The target is an AsnC family transcriptional regulator from Pseudodonghicola, possibly a single domain of it.

Target sequence: MSTCVFIQLRCKPGTTYRVAEKIALREIHSELYSTSGEYDLLMKVYIPESEDVGKYINDHLLDIEGIERSMTTMTYKVF

The binder is an antibody Fv, numbered sequentially along each chain.

Starting design: VH: QVQLVQSGGGVVQPGRSLKLSCLASGYTSDDFYMNWVKQRPGRGLEWIGRILVKYGYLHYNQDFKDRFTISRDKSKNTLYLQMNSLRPEDTAVYYCARSTPFYFDDWGQGTLVTVSS VL: DIQMTQSPSTLSASVGDRVTITCKASENSVIALSWYQQKPGKAPKLLIYGASRLQTGVPSRFSGSGSGTDFTLTISSLQPDDFATYYCGQEFKRLFTFGQGTKVEVK

Co-folded model of the target and the binder:
């Protein structure tokens, strides 16, 4: 079983495309979008229930150079 | 120097199998995809699928998934395309290509496969 | 799946002409488009990635533009080396699709 989370990323200016390439190579996302506004990328990720969400994101995502900020939104119920 | 060298093509009868090879050299990283692309004579490019070399994740064009299998041998830096139950419409040049997630930046020389009785 | 439709299928041009090739995606995509050149008997070669970024070693007469569903490859002044077939390509949800190609040939 897995938990669906959404992750928004703010990237250093000029790095969004390269950050997106590195994220895509991690193969952890279900969907990945570029976005307007305060954040530059939006990810949909299914994290195994056996994993700590915070640790999973830190281990698989936050070492990518160019990420300035992240915001994780947990989900509970699909309508 | 980055190079992709292909081998394994030829003439085969319908219903037979064939395995294509693509040897990669000169790469300092395994953080990229290797792809197969089909081009029938006088036709456009058709993507078959890819494998992420580092982790082995596979993505396929559904039109090929039932008869074609992509694999690699990291110790030999070699990409493979296993082609089963070959049909005359599989007659084509097959390219291996290295890619980022979004575009192809290196291509092999192509391998001709002819399926003919 | 996203279909990529190129226009025109064939284009006759002379050296020095400005050439424009279009590629239209069936859906608005979040993944940027790429352009490839292929000469007979040769493998394709990357020209443009990210819709408008020129690959290293590609002459500056090549340029790309567009966003959303409509993309354009432009050759500002066609040279003899530019007679070839051109393909657009795009990745969406881990599936690549190519346009059907545009052959640029001698008028």
């Amino acid at each position: 079983m897995s938990t669906c989370v959404f992750i928004q990323l703010r990237c250093k200016p000029g790095t969004t495309y390269r950050v997106a390439e590195k994220i895509a190579l991690r193969e952890i996302h279900s969907e990945l979008y570029s976005t307007s506004g305060e954040y530059d990328l939006l990810m949909k990720v299914y994290i195994p229930e056996s994993e700590d969400v915070g640790k999973y994101i830190n281990d698989h995502l936050l070492d990518i150079e160019g990420i300035e900020r992240s915001m994780t939104t947990m989900t509970y119920k699909v309508f | 120097q980055v190079q992709l060298v292909q081998s394994g093509g030829g003439v085969v009868q319908p219903g037979r199998s064939l395995k294509l090879s693509c040897l990669a050299s000169g790469y300092t990283s395994d953080d990229f995809y290797m792809n197969w692309v089909k081009q029938r004579p006088g036709r456009g490019l058709e993507w078959i699928g890819r494998i992420l070399v580092k982790y082995g994740y596979l993505h396929y064009n559904q039109d090929f998934k039932d008869r074609f299998t992509i694999s690699r041998d990291k110790s030999k830096n070699t990409l493979y395309l296993q082609m089963n139950s070959l049909r005359p419409e599989d007659t084509a040049v097959y390219y291996c290509a290295r890619s980022t997630p979004f575009y192809f930046d290196d291509w092999g020389q192509g391998t001709l496969v002819t399926v003919s009785s | 799946d996203i279909q990529m439709t190129q226009s025109p299928s064939t284009l006759s041009a002379s050296v020095g002409d400005r050439v424009t090739i279009t590629c239209k995606a069936s859906e608005n995509s979040v993944i940027a488009l790429s352009w490839y050149q292929q000469k007979p008997g040769k493998a394709p070669k990357l020209l443009i990635y990210g819709a408008s970024r020129l690959q290293t070693g590609v002459p500056s007469r090549f340029s790309g533009s567009g966003s959303g569903t409509d993309f354009t490859l432009t050759i500002s002044s066609l040279q003899p080396d530019d007679f070839a077939t051109y393909y657009c390509g795009q990745e969406f949800k881990r599936l690549f699709t190519f346009g059907q190609g545009t052959k640029v040939e001698v008028k």

The site on the target spans a helical face (T16, Y17, A20, E21, A24, L25), the following loop (E27 to H29) and strand residues S30 to S34 and L41. All structures and effects on binding here are computed predictions, not measurements. Each mutant is built on and compared with the baseline, the best design so far.

## Mutant 1

Heavy-chain Y33 lies against target L25 and hydrogen-bonds to E27, while heavy-chain Y55 grazes L25. Is heavy-chain Y33R/Y55W predicted to weaken the interaction?

Yes, greatly, and the mutant cannot be placed reliably. Arginine could in principle pair with E27, but may replace the ring against L25 poorly. Either mutation could be responsible.

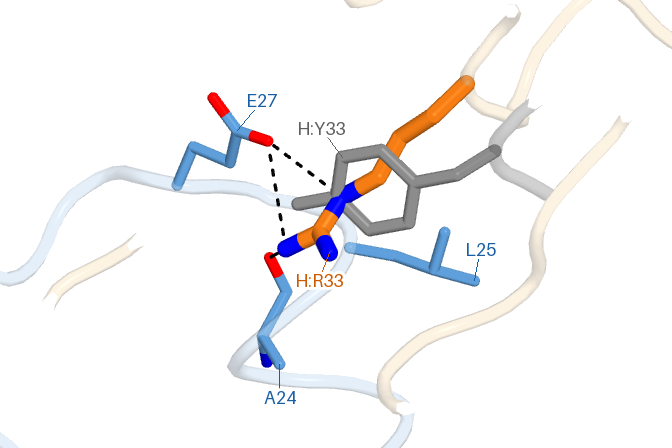
Heavy-chain Y33R near target A24, L25 and E27, with the old side chain gray, the new one orange and target residues blue. These views use one predicted model apiece and draw its polar contacts as dashes; the discussion ignores those that don't recur across predictions.

## Mutant 2

Heavy-chain L52 touches target L25 and E27, heavy-chain Y57 touches E27, and heavy-chain F102 covers A20, E21 and A24. Any predicted binding penalty from L52F/Y57R/F102H?

Yes, a large one, with no dependable pose. Loop and helix contacts change together, so the cause is unresolved.

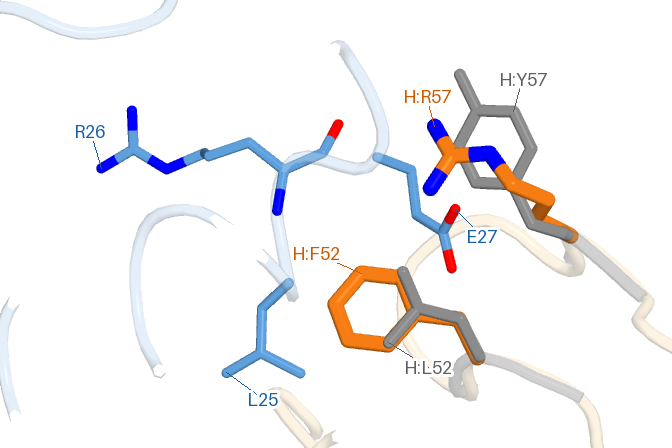
Heavy-chain L52F/Y57R, overlaid on the baseline pose, near target L25, R26 and E27.

## Mutant 3

Heavy-chain Y33N alone replaces the tyrosine bridging target L25 and E27. Does the modelled affinity fall or rise?

It falls sharply, and the pose becomes uncertain. Asparagine can donate hydrogen bonds, but is probably too short to reach E27 and cover L25 as tyrosine does.

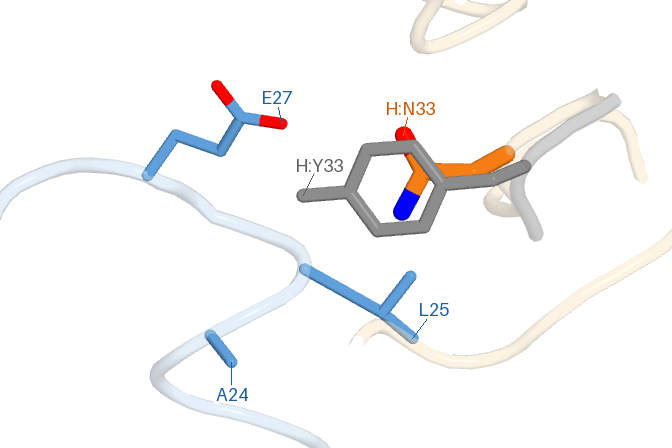
Heavy-chain Y33N beside target A24, L25 and E27.

## Mutant 4

Heavy-chain F32 brushes target L25, heavy-chain L52 meets L25 and E27, and heavy-chain F102 rests on the helix. Does F32V/L52K/F102V improve the predicted affinity?

No, it drops steeply, leaving no trustworthy pose. Valine may cover too little of the helix, though the other mutations could contribute.

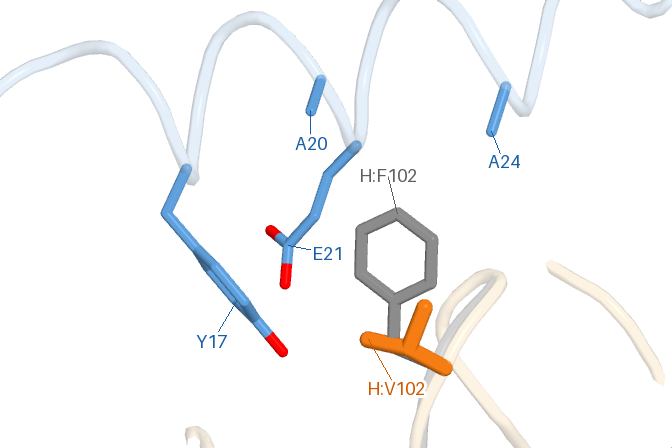
Heavy-chain F102V, overlaid on the baseline pose, with target Y17, A20, E21 and A24.

## Mutant 5

Heavy-chain F102 sits on the target helix, light-chain V30 touches target Y33, and light-chain R53 skims Y17. Is heavy-chain F102H with light-chain V30M/R53M expected to weaken the interaction?

Yes, severely, and the binding mode is unclear. Polar histidine may suit the target's alanines poorly, but is not tested alone.

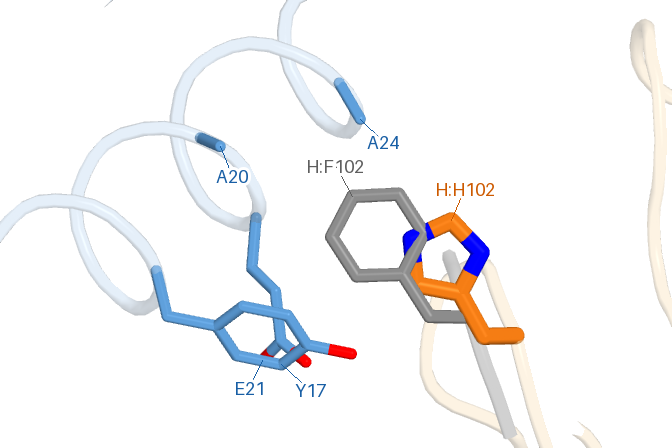
Heavy-chain F102H with target Y17, A20, E21 and A24.

## Mutant 6

Heavy-chain Y55 just reaches target L25, and heavy-chain F102 spans A20, E21 and A24. Any computed binding penalty from Y55F/F102M?

Yes, a heavy one, without a reliable pose. Methionine is hydrophobic but flexible, so the missing flat ring may matter, although Y55F could share the blame.

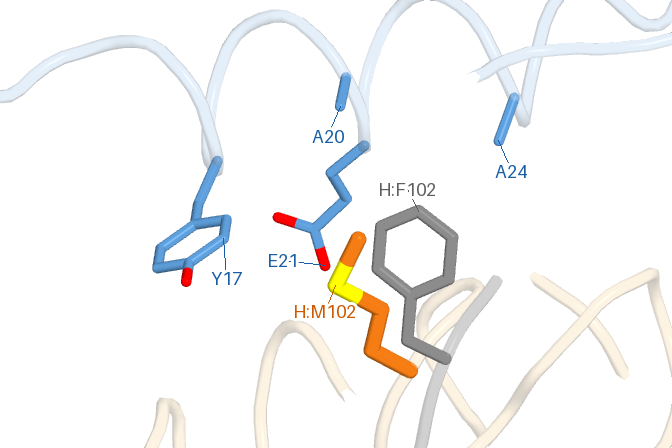
Heavy-chain F102M with target Y17, A20, E21 and A24.

## Mutant 7

Light-chain I31, in CDR-L1, has no lasting contact with the target. Does I31F lose or gain predicted affinity?

It gains, and becomes the baseline. F31 contacts target T16, Y17, A20 and S34, and its backbone hydrogen-bonds to Y17. Heavy-chain Y103 and light-chain Y49 now also lean on Y17. The larger ring probably fills space between helix and strand that isoleucine leaves open.

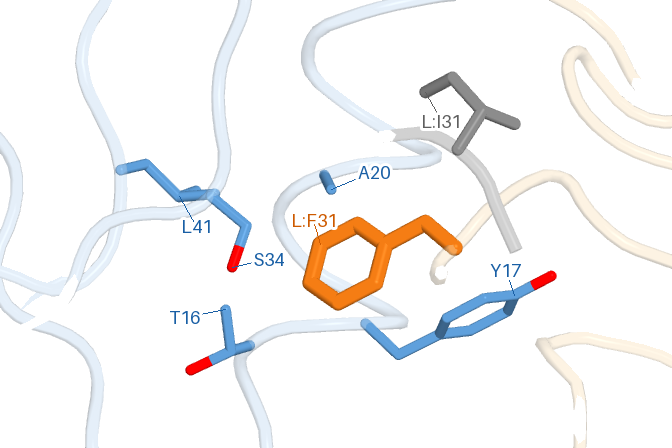
Light-chain I31F among target T16, Y17, A20, S34 and L41.

## Mutant 8

Heavy-chain Y33 and L52 both touch target L25 and E27, with Y33 hydrogen-bonding to E27, while heavy-chain Y103 touches Y17. Does Y33F/L52D/Y103S improve the modelled affinity?

No, it drops greatly. F33 lacks the bonding hydroxyl and only grazes its partners, D52 puts a negative charge near E27, and S103 hardly reaches Y17. Light-chain R94 gains contact with E27, but light-chain F31 loses T16 and its bond to Y17. Charge repulsion and lost contacts plausibly both contribute.

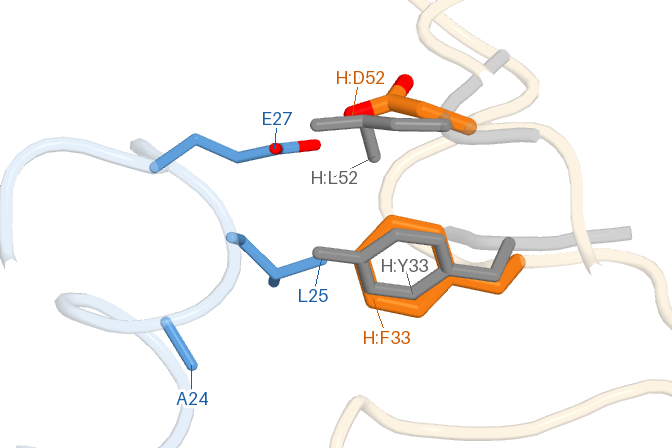
Heavy-chain Y33F/L52D near target A24, L25 and E27.

## Mutant 9

Heavy-chain F102 now lies against target Y17, A20 and E21. Is F102L predicted to weaken the interaction?

Yes, markedly, and no pose is convincing. This lone mutation keeps the position hydrophobic, which suggests that the helix needs phenylalanine's size and flat shape.

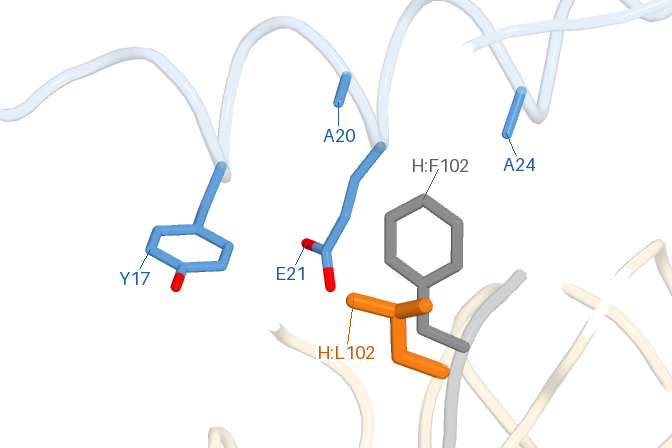
Heavy-chain F102L with target Y17, A20, E21 and A24.

## Mutant 10

Heavy-chain Y57 touches target E27, while light-chain R94 rests against H29 and hydrogen-bonds to its backbone. Any predicted binding penalty from heavy-chain Y57N with light-chain R94Y?

None; it is a bonus, and both mutations join the baseline. N57 hydrogen-bonds to E27. Y94 contacts E27 and H29, keeping the backbone bond and adding one to the H29 side chain. Heavy-chain H59 settles against E27, while heavy-chain L52 leaves L25. Better hydrogen bonding to this polar loop probably helps, but the credit cannot be divided.

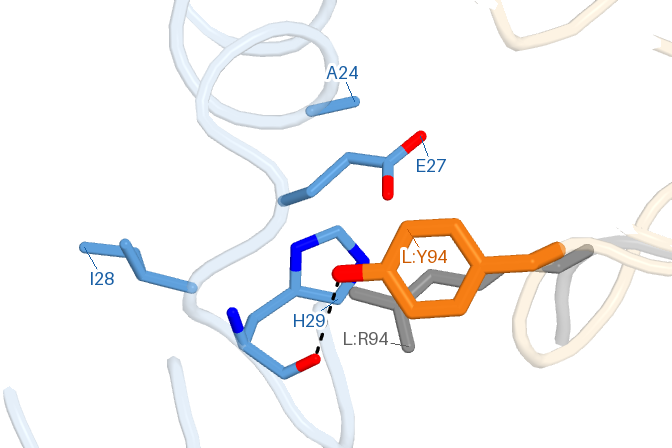
Light-chain R94Y beside target A24, E27, I28 and H29.

## Mutant 11

Heavy-chain L52 touches target E27, light-chain R53 touches Y17, and light-chain Y94 meets E27 and bonds to H29. Does heavy-chain L52F with light-chain R53Q/Y94I lose or gain computed affinity?

It loses a great deal, and its placement is doubtful. Isoleucine cannot make tyrosine's side-chain hydrogen bonds, which is one possible cause among several.

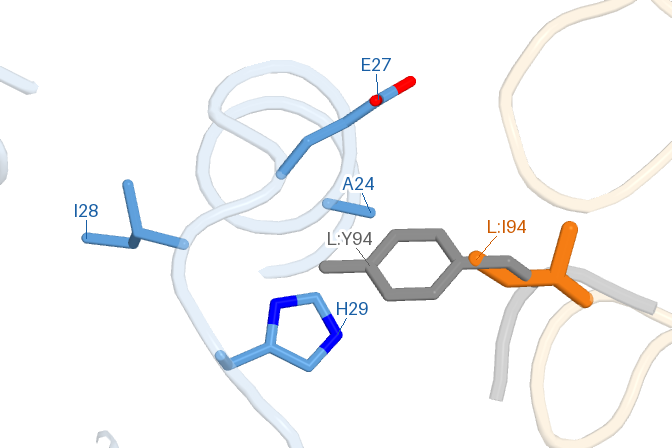
Light-chain Y94I beside target A24, E27, I28 and H29.

## Mutant 12

Heavy-chain Y33 bridges target L25 and E27, heavy-chain P101 sits on E21, A24 and L25, and light-chain F31 spans helix and strand. Does heavy-chain Y33L/P101R with light-chain F31R improve the predicted affinity?

No, it plunges, with no credible pose. Leucine cannot bond to E27, and long, charged arginines may fit these close contacts badly.

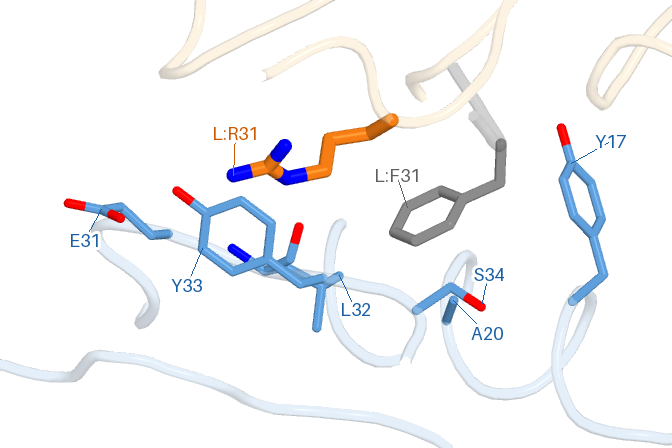
Light-chain F31R, overlaid on the baseline pose, near target Y17, A20 and E31 to S34.

## Mutant 13

Heavy-chain S29 and Y55 make no steady contact with the target, while heavy-chain Y103 touches Y17. Is S29D/Y55T/Y103H expected to weaken the interaction?

No, the predicted interaction tightens, and all three mutations enter the baseline. H103 keeps the Y17 contact and adds a hydrogen bond, and heavy-chain T100 now bonds to E21. D29 stays clear of the target, T55 only brushes E27, and heavy-chain Y33, N57 and H59 nestle less closely around E27. The new bonds to the helix are a plausible explanation, though no mutation is isolated.

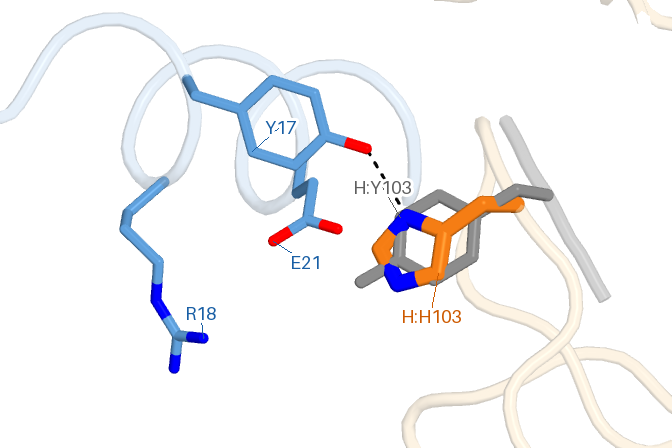
Heavy-chain Y103H with target Y17, R18 and E21.

## Mutant 14

Heavy-chain P101 covers target E21, A24 and L25, while light-chain Y94 holds E27 and H29. Any modelled binding penalty from heavy-chain P101T with light-chain Y94D?

Yes, a large one. T101 bonds to the E21 backbone and touches A24, but loses L25. D94 makes no lasting contact, perhaps being too short and repelled by E27. Heavy-chain F102 also loses A24, and light-chain F92 and K93 leave target Y33 and E31.

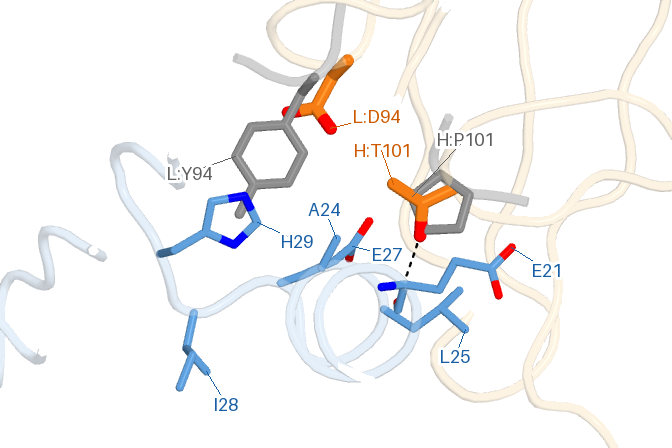
Heavy-chain P101T and light-chain Y94D near target E21, A24, L25, E27 and H29.

## Mutant 15

Heavy-chain L52 lies against target E27. Does L52W lose or gain predicted affinity?

It loses heavily. W52 touches L25 instead of E27, and light-chain F31 picks up target L32. These contacts do not explain so large a drop, though the bulky ring may disturb the neighbours that bond to E27.

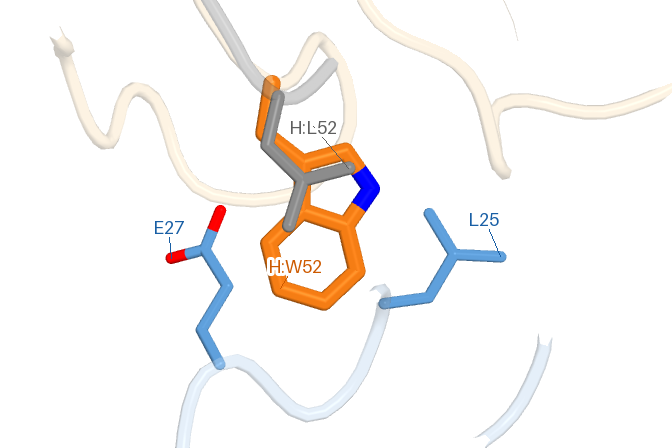
Heavy-chain L52W beside target L25 and E27.

## Mutant 16

Heavy-chain P101 and F102 together cover the target helix from Y17 to L25. Does P101R/F102Y improve the computed affinity?

No, it falls far, and the pose is unreliable. Arginine may crowd the helix or alter the loop shape that proline sets, and tyrosine's hydroxyl may lack room.

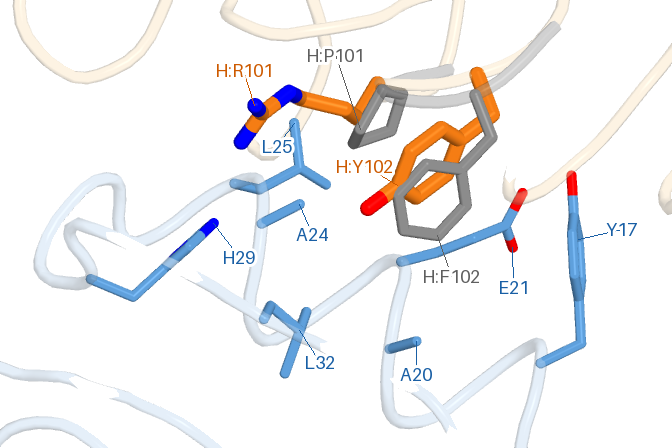
Heavy-chain P101R/F102Y with target Y17, A20, E21, A24 and L25.

## Mutant 17

Heavy-chain F102 covers the target helix, light-chain G50 scarcely meets Y17, and light-chain Y94 holds E27 and H29. Is heavy-chain F102S with light-chain G50F/Y94K predicted to weaken the interaction?

Yes, greatly. S102 only hydrogen-bonds to E21, K94 keeps just the H29 backbone bond, and heavy-chain H103 loses Y17. F50 reaches Y17, R18 and E21, and light-chain V30 gains target Y33 and S34, but these additions apparently cannot replace the lost ring contacts.

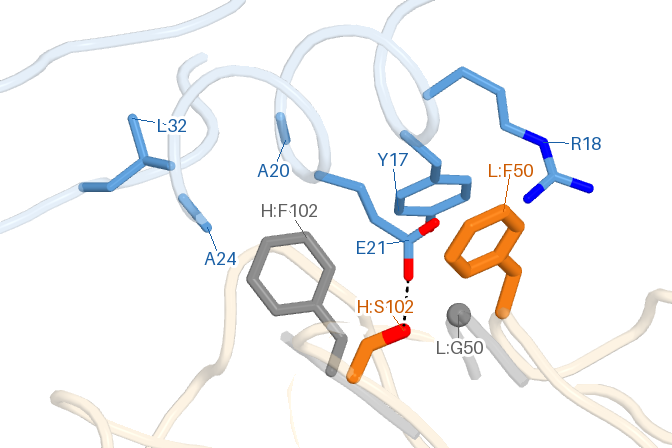
Heavy-chain F102S and light-chain G50F near target Y17, R18, A20, E21 and A24.

## Mutant 18

Heavy-chain D31 touches target L25, and light-chain F31 touches T16, Y17, A20, S34 and L41. Any predicted binding penalty from heavy-chain D31M with light-chain F31E?

Essentially none, and no bonus either, so the baseline stays. M31 still meets L25. The new light-chain glutamate touches only S34, with a backbone hydrogen bond. Light-chain S29 also bonds to S34 backbone to backbone, V30 meets target Y33, and A32 meets Y17. These CDR-L1 contacts may compensate for the missing ring.

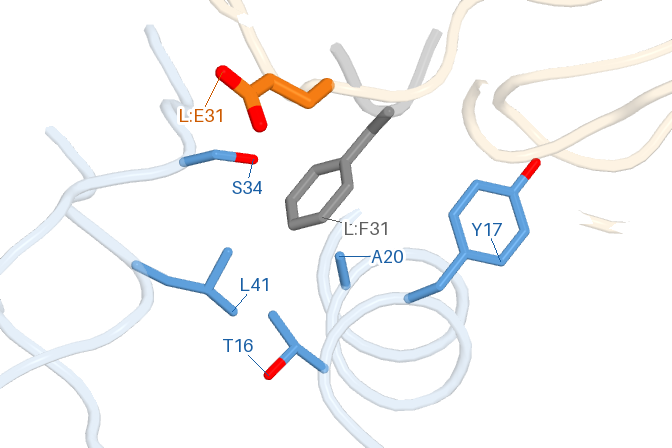
Light-chain F31E among target T16, Y17, A20, S34 and L41.

## The overall best design

Mutant 13 is the best design, carrying heavy-chain S29D/Y55T/Y57N/Y103H and light-chain I31F/R94Y. It is predicted to bind far better than the starting design, with a confidently modelled interface.

Final design: VH: QVQLVQSGGGVVQPGRSLKLSCLASGYTDDDFYMNWVKQRPGRGLEWIGRILVKTGNLHYNQDFKDRFTISRDKSKNTLYLQMNSLRPEDTAVYYCARSTPFHFDDWGQGTLVTVSS VL: DIQMTQSPSTLSASVGDRVTITCKASENSVFALSWYQQKPGKAPKLLIYGASRLQTGVPSRFSGSGSGTDFTLTISSLQPDDFATYYCGQEFKYLFTFGQGTKVEVK

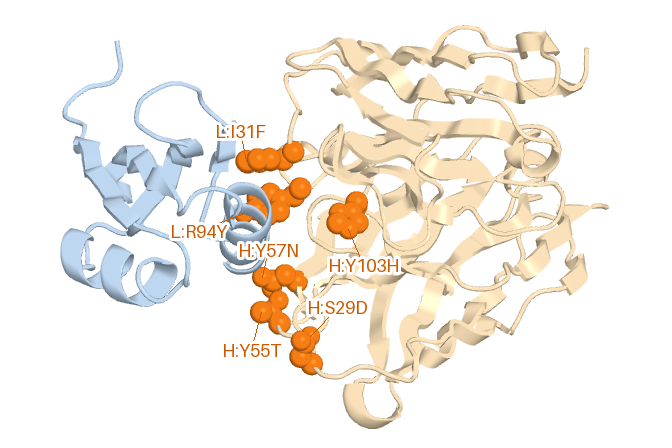
The whole final complex, with the target pale blue, the binder pale orange and side chains that differ from the start as orange spheres.

## What this target wants

On the target helix, the predictions favor heavy-chain P101 and F102 lying close over A20 to L25. Even leucine is a poor substitute for F102, while the evidence for proline comes only from combined mutations. Target Y17 is ringed by heavy-chain F102 and H103 and light-chain F31, Y49 and R53, with hydrogen bonds from H103 to Y17 and heavy-chain T100 to E21. Phenylalanine beats isoleucine at light-chain 31, although glutamate holds level when paired with heavy-chain D31M.

At the target loop, the predictions favor hydrogen-bond donors: heavy-chain Y33, N57 and H59 for E27, and light-chain Y94 for H29. The two tyrosines also supply rings to rest against the target, and leucine suits heavy-chain 52. Along the strand, light-chain F92 meets target Y33 and light-chain K93 forms a salt bridge with target E31.

The predictions argue against replacing heavy-chain Y33 or F102 and against extra bulk at heavy-chain 52. Less certainly, they disfavor acidic side chains near target E27 and the loss of heavy-chain P101 or light-chain Y94.